The target was an iron ABC transporter ATP-binding protein, the subunit type that binds and hydrolyzes ATP to power transport, and the binder was a nanobody.

Target sequence: MADVARDHIIRVSDLTVGFGERLILDKLSLDVRKGEILGFVGPSGAGKSVLMRTIIGLMPKRSGHIEVMGIDLGSADADMRRGIERRWGILFQQGALFSSLTVRQNIQFPIREYLDVSQRLLDEITFAKLSMVGLKPEAIDLYPSELSGGMIKRVGLARALALDPEIVFLDEPTAGLDPIGAANFDDLVRTLQRTLGLTVFMVTHDLDSLYTACDRIAVLGDGKVIAVGTINDMRASQHPWLKSYFHGKRGRAAAG

Starting nanobody sequence: QVQLQESGGGLVQAGSSLRLACAATGSSAGFDLIGWYRQAPGKQRGMVAIIAGGGGTLYADSVKGRFTISRDNAKNTVYLQMNSLKPEDTATYYCHAEKFRFLLDSFELFKYWGQGTQVTVSS

Modelled complex:
């Protein structure tokens, strides 16, 4: 059987997702290329995170196809699904740390779900991941309530990296951070993407992140991708929402 | 509405065993984390044992080898088998669960605590 090289790592085709009679995504198609940072943006309430959650299996689709790493998730059995799941990491909105677990325990959580390794190895992996995300080792036994918002995001990222994934999904990763913290987080994501060869799917409404961290941007409108391209392509668009978003006061400030 | 109800506590002699049960009602099932925490007077509440949605378990060092957590999904109940009890195990034991719920453009972490059941171990 011949292996076929592909330039995409995620392919979504005609995806429909809804709640009852309300459609959130309506025949949406989008490719994510291996090794890129793709920013997924759209109006508030448009369902930006619904796409990400459907790809990772947290929401059922009504129709359409989702292929990840060459595997159609709709036809994947439990073993194939587990094999894909250990090769991706997820930073959920607001970090999504278990409040009753320490930093150590939160980061080790996905490792314990997939691997049977010694506590010594778990701890060594944990210290390495803390270092990767710029956190001091003294944080390891703190609880989430003892962390700043920026530290919570970095612990969440360390957890997402715990199994050395090929894909990282980031759900509003800079939301709630001040501008300096947000810029530092974007720089961290870009550095990790470059040094580890990660593919990053980022759901965001943060213009600075789109300008500084994303290779391509995909825009959600009316349940579909209405534009895909570079930041320059977005700024050249005649679509009313794109003009308002990228050329409004905040868009001009982000451009510099 | 999700409620967690503990049972099985009591007063026992050192060396004895107890089995705690945590019955969950109003749950659609599938907590991401569920297990047992304890708080002795004047101490902080601490993890005793948890079981993750995928079945993995984690124990506090002080109870490893003596306590076993298990889950009966048909009864939506989590058990803590406590063997070789020591006076240091005296505490109020709480069932705790956490579940991520995803909303259209956001998510929330829902946290649930039981009322607690007293375990007293006399020397």
């Amino acid at each position: 059987m011949a292996d076929v090289a592909r330039d995409h790592i995620i392919r979504v085709s005609d995806l429909t997702v809804g709640f009852g009679e309300r459609l959130i995504l309506d025949k949406l198609s989008l490719d994510v290329r291996k090794g890129e940072i793709l920013g997924f943006v759209g109006p508030s309430g448009a369902g930006k995170s619904v796409l990400m959650r459907t790809i990772i299996g947290l929401m059922p689709k009504r129709s359409g196809h989702i292929e990840v790493m060459g595997i159609d998730l709709g036809s994947a059995d439990a073993d194939m699904r587990r094999g894909i799941e250990r090769r991706w990491g997820i930073l959920f909105q607001q970090g999504a740390l278990f409040s009753s677990l320490t930093v150590r325990q939160n980061i080790q959580f996905p490792i314990r779900e997939y691997l049977d390794v010694s506590q010594r190895l778990l701890d060594e992996i944990t210290f390495a991941k803390l270092s990767m995300v710029g956190l001091k080792p003294e944080a390891i036994d703190l609880y989430p309530s003892e962390l700043s918002g920026g530290m919570i995001k970095r612990v969440g990222l360390a957890r997402a990296l715990a199994l050395d994934p090929e894909i990282v999904f980031l759900d509003e990763p800079t939301a709630g951070l001040d501008p300096i913290g947000a810029a530092n987080f974007d720089d961290l994501v870009r550095t990790l993407q470059r040094t580890l060869g990660l593919t990053v799917f980022m759901v965001t409404h943060d213009l600075d992140s789109l300008y500084t961290a994303c290779d391509r941007i995909a825009v959600l409108g009316d349940g579909k991708v209405i534009a895909v391209g570079t930041i320059n392509d977005m700024r050249a668009s005649q679509h009313p929402w794109l003009k308002s978003y990228f050329h409004g006061k905040r868009g001009r400030a982000a451009a510099g | 509405q999700v409620q967690l109800q503990e049972s099985g506590g009591g007063l026992v002699q050192a060396g004895s065993s107890l089995r705690l049960a945590c019955a969950a009602t109003g749950s659609s099932a599938g907590f991401d984390l569920i297990g047992w925490y304890r708080q002795a007077p004047g101490k902080q509440r601490g993890m005793v044992a948890i079981i993750a949605g995928g079945g993995g378990t984690l124990y506090a060092d002080s109870v490893k080898g003596r306590f076993t957590i298990s889950r009966d999904n048909a009864k939506n109940t989590v058990y803590l088998q406590m063997n070789s009890l020591k006076p240091e195990d005296t505490a109020t034991y709480y069932c705790h669960a956490e579940k991520f719920r995803f909303l259209l453009d956001s998510f929330e972490l829902f946290k649930y605590w039981g009322q607690g059941t007293q375990v007293t171990v006399s020397s």

All structures and outcomes reported here were computed by a structural model rather than measured; they are likely but unverified. Each design was compared with the best one up to that point, called the working design, which at first was the starting nanobody.

The first design carried Asp32 to Leu, in CDR1 of the binder. In the working design, Asp32 packed against Phe98 of the target. For complex formation with the target, the predicted consequence was a loss, and Asp32 was kept. Leu32 made no steady contact with the target, although the neighboring binder residue Ile50 gained packing against target Phe109. The lost contact with Phe98 probably contributed. Why leucine, itself hydrophobic, did not settle against that phenylalanine was not evident from the contacts.

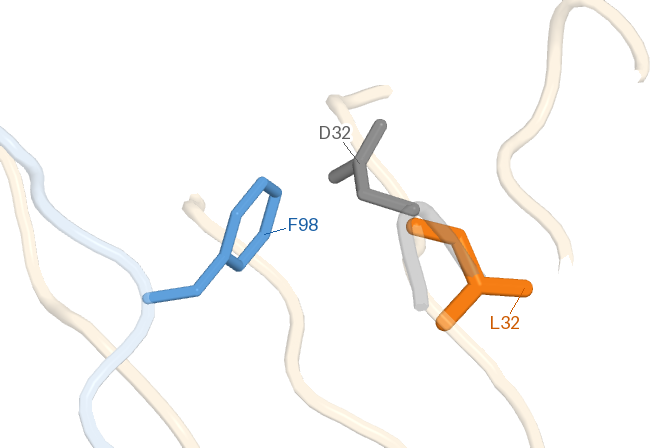
Close-up of Asp32 to Leu, with the old side chain in gray, the new one in orange and target residue Phe98 in blue. Here and below, any dashes link polar atoms that lie close in one sampled model; the text goes by what most predictions agree on, which may be fewer bonds.

The next design combined two substitutions in CDR3, Glu98 to Ile and Phe107 to Gln. Glu98 packed on target Phe98 and hydrogen-bonded to Ser99 and Ser100, reaching both their side chains and their backbone. Phe107 packed on target residues Gln93, Gln94 and Ala96, and its backbone hydrogen-bonded to Gln93. Together the substitutions yielded a binder predicted to grip the target far less firmly than the working design, which therefore stood. The model could not place this variant reliably, so no new contacts could be read. Isoleucine cannot form the hydrogen bonds that Glu98 made through its side chain, which may have mattered, but the pair was not separated and neither substitution could be blamed alone.

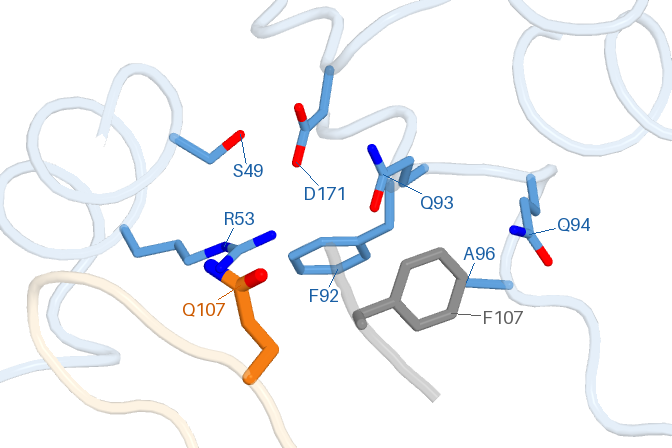
Close-up of Phe107 to Gln, with the variant laid onto the earlier design's pose and target residues Ser49, Arg53, Phe92, Gln93, Gln94, Ala96 and Asp171 drawn.

Ser106 to Gly followed, also in CDR3. Ser106 touched the target through its backbone, which hydrogen-bonded to target Arg53. Set against the working design, the substitution was predicted to be about equivalent, and it was not carried forward. Gly106 kept the backbone hydrogen bond to Arg53, while the adjacent Phe107 lost its own to Gln93. The serine side chain had made no listed contact, which likely explains why removing it cost so little.

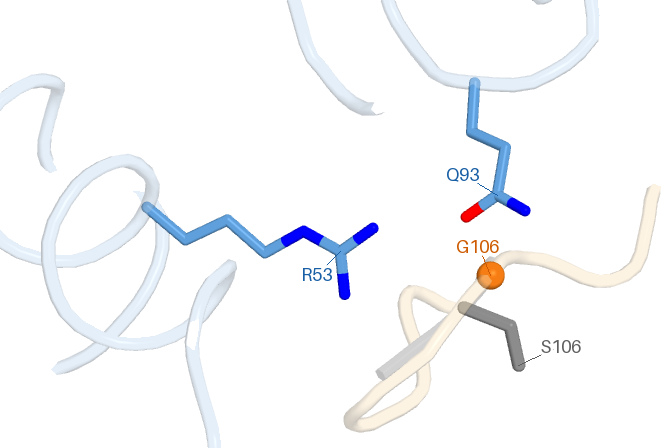
Close-up of Ser106 to Gly, with target residues Arg53 and Gln93 drawn.

The following design paired Gly54 to Arg, in CDR2, with Phe107 to Thr, in CDR3. Gly54 had only marginal contact with target Glu113; Phe107 had the packing against Gln93, Gln94 and Ala96 and the backbone hydrogen bond already described. What the pair did to this binder, by prediction, was raise its affinity, and the design became the new working design. Arg54 formed a salt bridge with target Glu85, packed on Glu113 and Tyr114, and hydrogen-bonded to both, to Glu113 through its backbone. It also sat near Arg82, a residue of like charge. Thr107 kept only slight contact with Arg53 and Gln93. Elsewhere, Ala52 gained packing on Glu113, Leu104 lost its packing on Ile24, and Ser106 lost its backbone hydrogen bond. The positive charge placed beside an acidic target residue may have outweighed these losses, though the two substitutions were not tested apart.

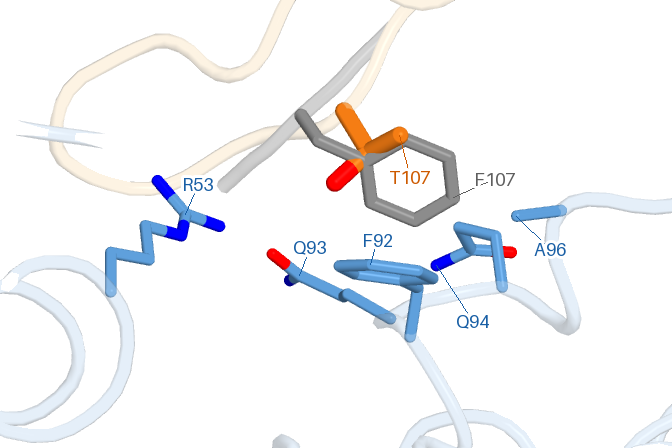
Close-up of Phe107 to Thr, with target residues Arg53, Phe92, Gln93, Gln94 and Ala96 drawn.

Glu98 was then substituted again, as Glu98 to Leu, together with Phe102 to Ile. In the working design Glu98 packed on target Phe98 and Ser99 and held its hydrogen bonds to Ser99 and Ser100. Phe102, also in CDR3, packed on target residues Arg53, Leu58 and Phe92. With both substitutions introduced, the predicted affinity of the binder for the target fell far, and the working design was retained. Again the model gave no dependable placement, so the new contacts remained unknown. Leucine, like isoleucine, lacks the polar groups to replace the hydrogen bonds of Glu98, but a share of the loss may equally have come from position 102.

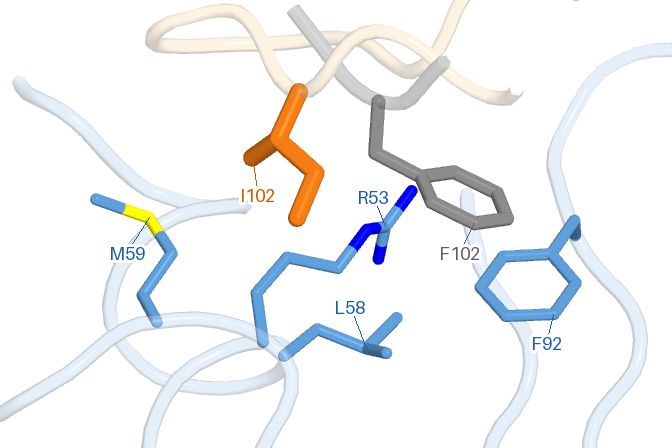
Close-up of Phe102 to Ile, with target residues Arg53, Leu58, Met59 and Phe92 drawn.

Phe102 to Tyr was examined on its own. The phenylalanine it replaced packed on target Arg53, Leu58 and Phe92. The predicted consequence for complex formation was essentially no difference, and Phe102 remained. Tyr102 packed on the same three residues. Both side chains are aromatic and similar in size, which probably accounts for the result.

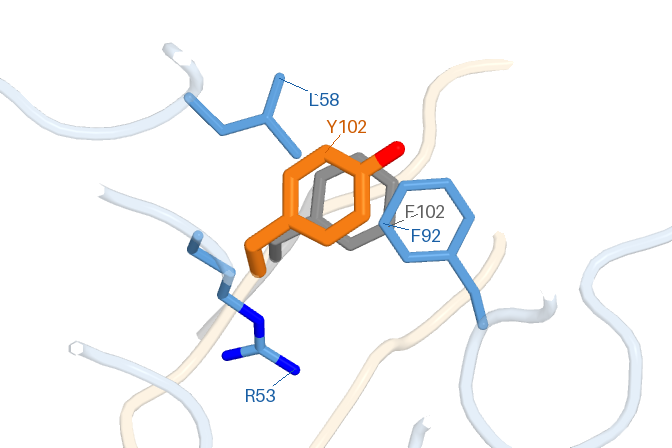
Close-up of Phe102 to Tyr, with target residues Arg53, Leu58 and Phe92 drawn.

Leu109 to Thr changed a CDR3 residue that had only glancing contact with target Leu97 and Ser99. The resulting binder was predicted to grip the target about as firmly as the working design, which was left as it was. Thr109 made no steady contact. Ile50 gained packing on target Phe109 and Lys111 on Ser99, whereas Ala52 lost its packing on Glu113 and Arg54 lost its hydrogen bonds to Glu113 and Tyr114. Little contact was given up at position 109 itself, consistent with the small overall effect.

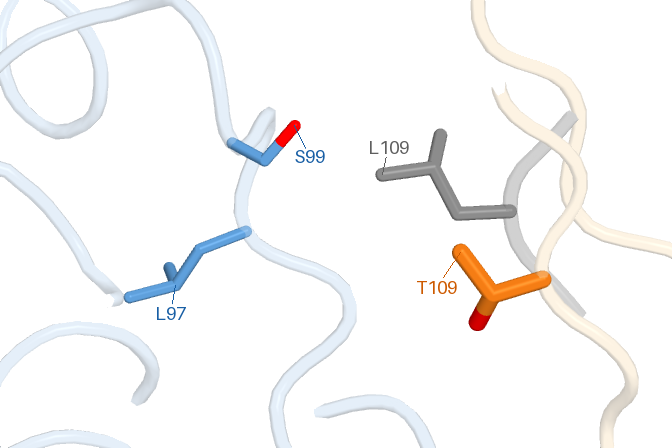
Close-up of Leu109 to Thr, with target residues Leu97 and Ser99 drawn.

Two further CDR3 substitutions were made together, His96 to Ser and Lys111 to His. In the working design, His96 lay at the margin of target Ser100, and Lys111 at that of Ser99. Compared with the working design, the double variant was predicted to be worse, and neither substitution was kept. Ser96 had no steady contact, while His111 hydrogen-bonded to Ser99 and packed on Ser100. Leu104, Asp105 and Ser106 gained contacts with Ile24, Gly45 and Arg53, respectively. Against this, the framework residue Tyr37 lost its hydrogen bond to the backbone of Ser100, Ala52 its packing on Glu113, and Arg54 its packing on Tyr114. The contacts shifted in both directions and did not settle which change was responsible.

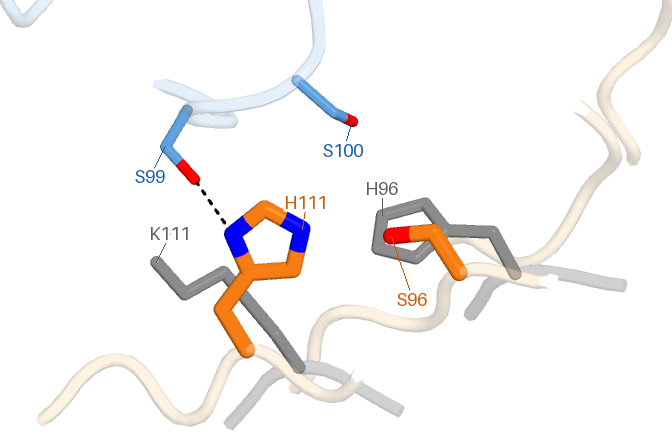
Close-up of Lys111 to His and His96 to Ser, with target residues Ser99 and Ser100 drawn.

Gly56 to Thr altered CDR2, where the backbone of Gly56 hydrogen-bonded to target Glu113. The effect on this binder, according to the model, was to raise its affinity, and Thr56 entered the working design. Thr56 packed on target Arg112 in place of the glycine's hydrogen bond. Ser106 regained its backbone hydrogen bond to Arg53, but Ala52 lost its packing on Glu113, and Arg54 lost its backbone hydrogen bond to Glu113 and its packing on Tyr114. A likely reason for the gain was that threonine supplied a side chain where glycine had none.

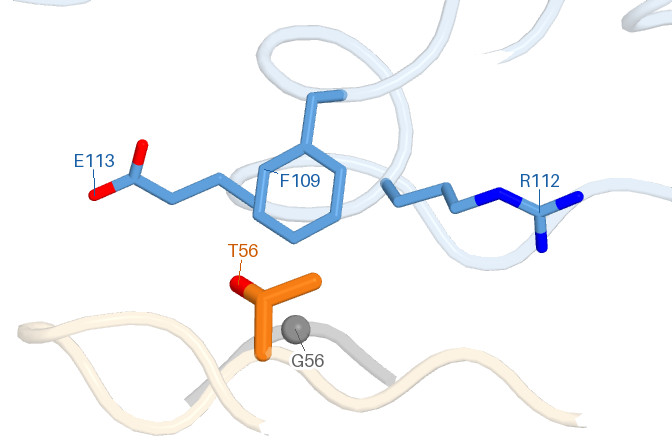
Close-up of Gly56 to Thr, with target residues Phe109, Arg112 and Glu113 drawn.

Leu58 to Ile was tried at the far end of CDR2, where Leu58 packed on target Gln105 and Arg112. With isoleucine introduced, the predicted affinity held roughly steady, and Leu58 was retained. Ile58 still packed on Arg112 but no longer on Gln105. The two side chains are close in size and equally nonpolar, which probably made them interchangeable here.

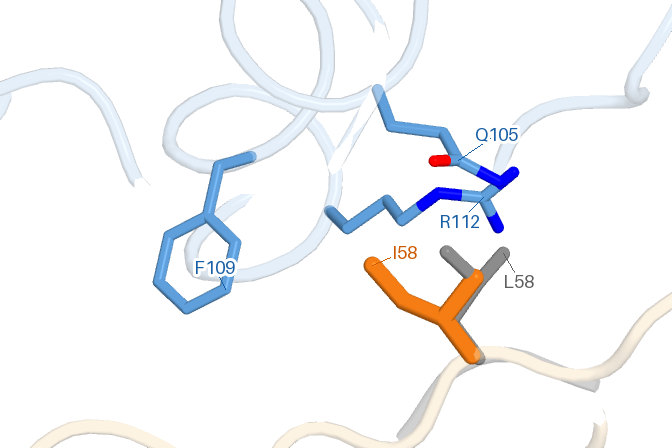
Close-up of Leu58 to Ile, with target residues Gln105, Phe109 and Arg112 drawn.

Leu58 to Gly addressed the same residue and the same two contacts, with Gln105 and Arg112. For complex formation, the predicted consequence was a loss, so leucine stayed. Gly58 had no steady contact with the target, and Tyr37 lost its hydrogen bond to the backbone of Ser100. Since isoleucine had been tolerated, the likely cause was the absence of a nonpolar side chain at this position.

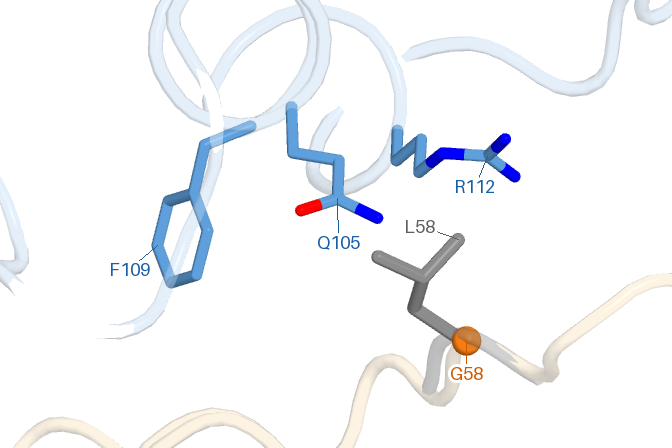
Close-up of Leu58 to Gly, with target residues Gln105, Phe109 and Arg112 drawn.

Arg54 to Tyr revisited a residue introduced earlier. Arg54 now formed salt bridges with target Glu85 and Glu113, packed on Glu113 and hydrogen-bonded to Tyr114, with Arg82 of like charge nearby. The tyrosine variant was predicted to grip the target about as firmly as the working design, and Arg54 was kept. Tyr54 packed on Arg82 and Glu113 and hydrogen-bonded to both Glu85 and Glu113, the latter through its backbone; Thr56 also gained a hydrogen bond to Glu113. Tyrosine is large and can hydrogen-bond, which may have compensated for the lost charge.

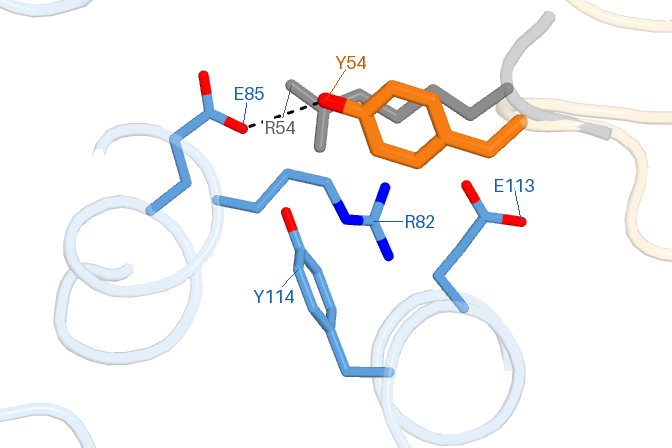
Close-up of Arg54 to Tyr, with target residues Arg82, Glu85, Glu113 and Tyr114 drawn.

Ser106 to Thr returned to the residue whose backbone hydrogen-bonded to target Arg53. Relative to the working design, the variant was predicted to be about equivalent, and Ser106 stayed. The backbone of Thr106 hydrogen-bonded to Arg53 and also to Gln93. As with glycine at this position, the key contact came from the backbone, so the side chain probably mattered little.

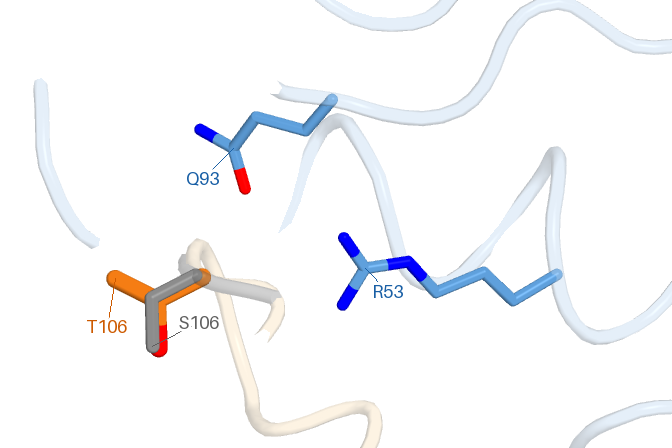
Close-up of Ser106 to Thr, with target residues Arg53 and Gln93 drawn.

Leu33 to Phe enlarged a CDR1 side chain that packed on target Phe98 and Leu101. Its predicted effect on the binder was higher affinity, and Phe33 was carried forward in a new working design. Phe33 kept both contacts and added packing on Phe109. Thr56 gained a hydrogen bond to Glu113, His96 packed on Ser100 and Leu104 on Val50, while Tyr37 lost a hydrogen bond to the side chain of Ser100. The larger aromatic ring probably covered more of this nonpolar patch.

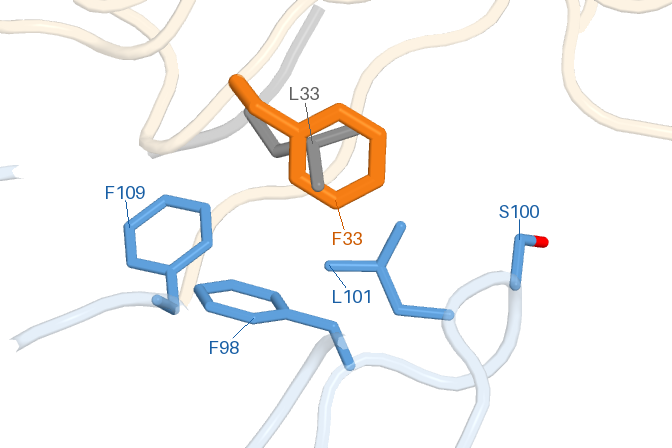
Close-up of Leu33 to Phe, with target residues Phe98, Ser100, Leu101 and Phe109 drawn.

Gly53 to Arg, in CDR2, was combined with Ser106 to Thr. Gly53 had no steady contact with the target, and Ser106 held its backbone hydrogen bond to Arg53 of the target. With the pair introduced, the predicted affinity stayed about level, and the working design was unchanged. The binder's new Arg53 also found no steady contact, and Thr106 preserved the backbone hydrogen bond. Leu104 gained a backbone hydrogen bond to target Arg53 as Leu103 lost one, and Asp105 gained one to the backbone of Ser49. An arginine that reached no partner would be expected to add little.

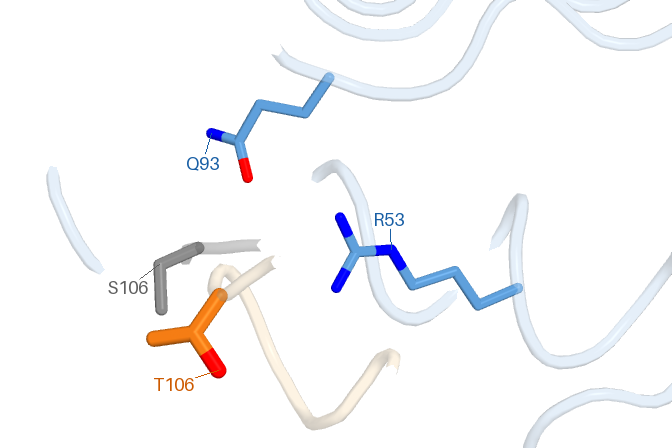
Close-up of Ser106 to Thr, with target residues Arg53 and Gln93 drawn.

The best design overall was therefore the one carrying Leu33 to Phe, Gly54 to Arg, Gly56 to Thr and Phe107 to Thr, predicted to bind far better than the starting nanobody.

Final nanobody sequence: QVQLQESGGGLVQAGSSLRLACAATGSSAGFDFIGWYRQAPGKQRGMVAIIAGRGTTLYADSVKGRFTISRDNAKNTVYLQMNSLKPEDTATYYCHAEKFRFLLDSTELFKYWGQGTQVTVSS

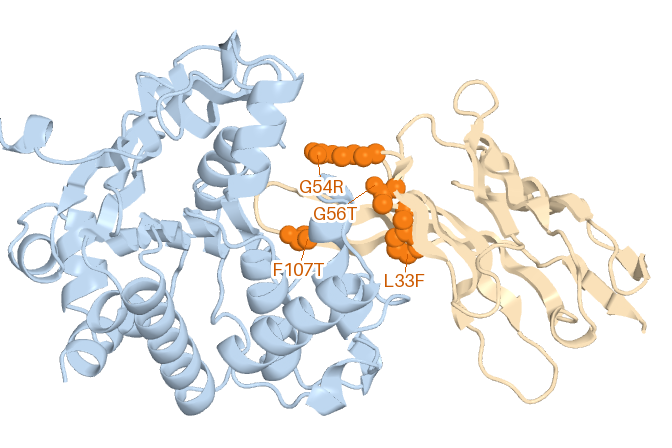
The whole final complex, with the target in pale blue, the binder in pale orange and the side chains that differ from the start shown as orange spheres.

Taken together, the predictions favored a binder that meets this target with a nonpolar, partly aromatic center and a polar or charged edge. At position 33, a large aromatic side chain suited the patch formed by target Phe98, Leu101 and Phe109. Position 58 called for a branched nonpolar residue, leucine or isoleucine, and not glycine. Position 102 accepted phenylalanine or tyrosine against Arg53, Leu58 and Phe92; isoleucine appeared only in a failed pair, so its own effect is unresolved.

Near the acidic residues Glu85 and Glu113, position 54 accepted arginine or tyrosine about equally, and threonine at position 56 was favored over glycine. Asp32 was best left in place, at least in preference to leucine. Glu98 also appeared worth keeping for its hydrogen bonds to Ser99 and Ser100: both nonpolar replacements coincided with large losses, though each came with a second substitution. Position 107 remains ambiguous, since threonine arrived in a favorable pair and glutamine in an unfavorable one. Changing His96 and Lys111 together was disfavored, without showing which mattered.

Position 106 tolerated glycine, serine or threonine, because its contact ran through the backbone, and position 109 tolerated threonine. The predictions thus favored filling nonpolar contacts and pairing polar groups with the acidic edge, and advised against stripping side chains from packed positions or replacing Glu98 with a nonpolar residue.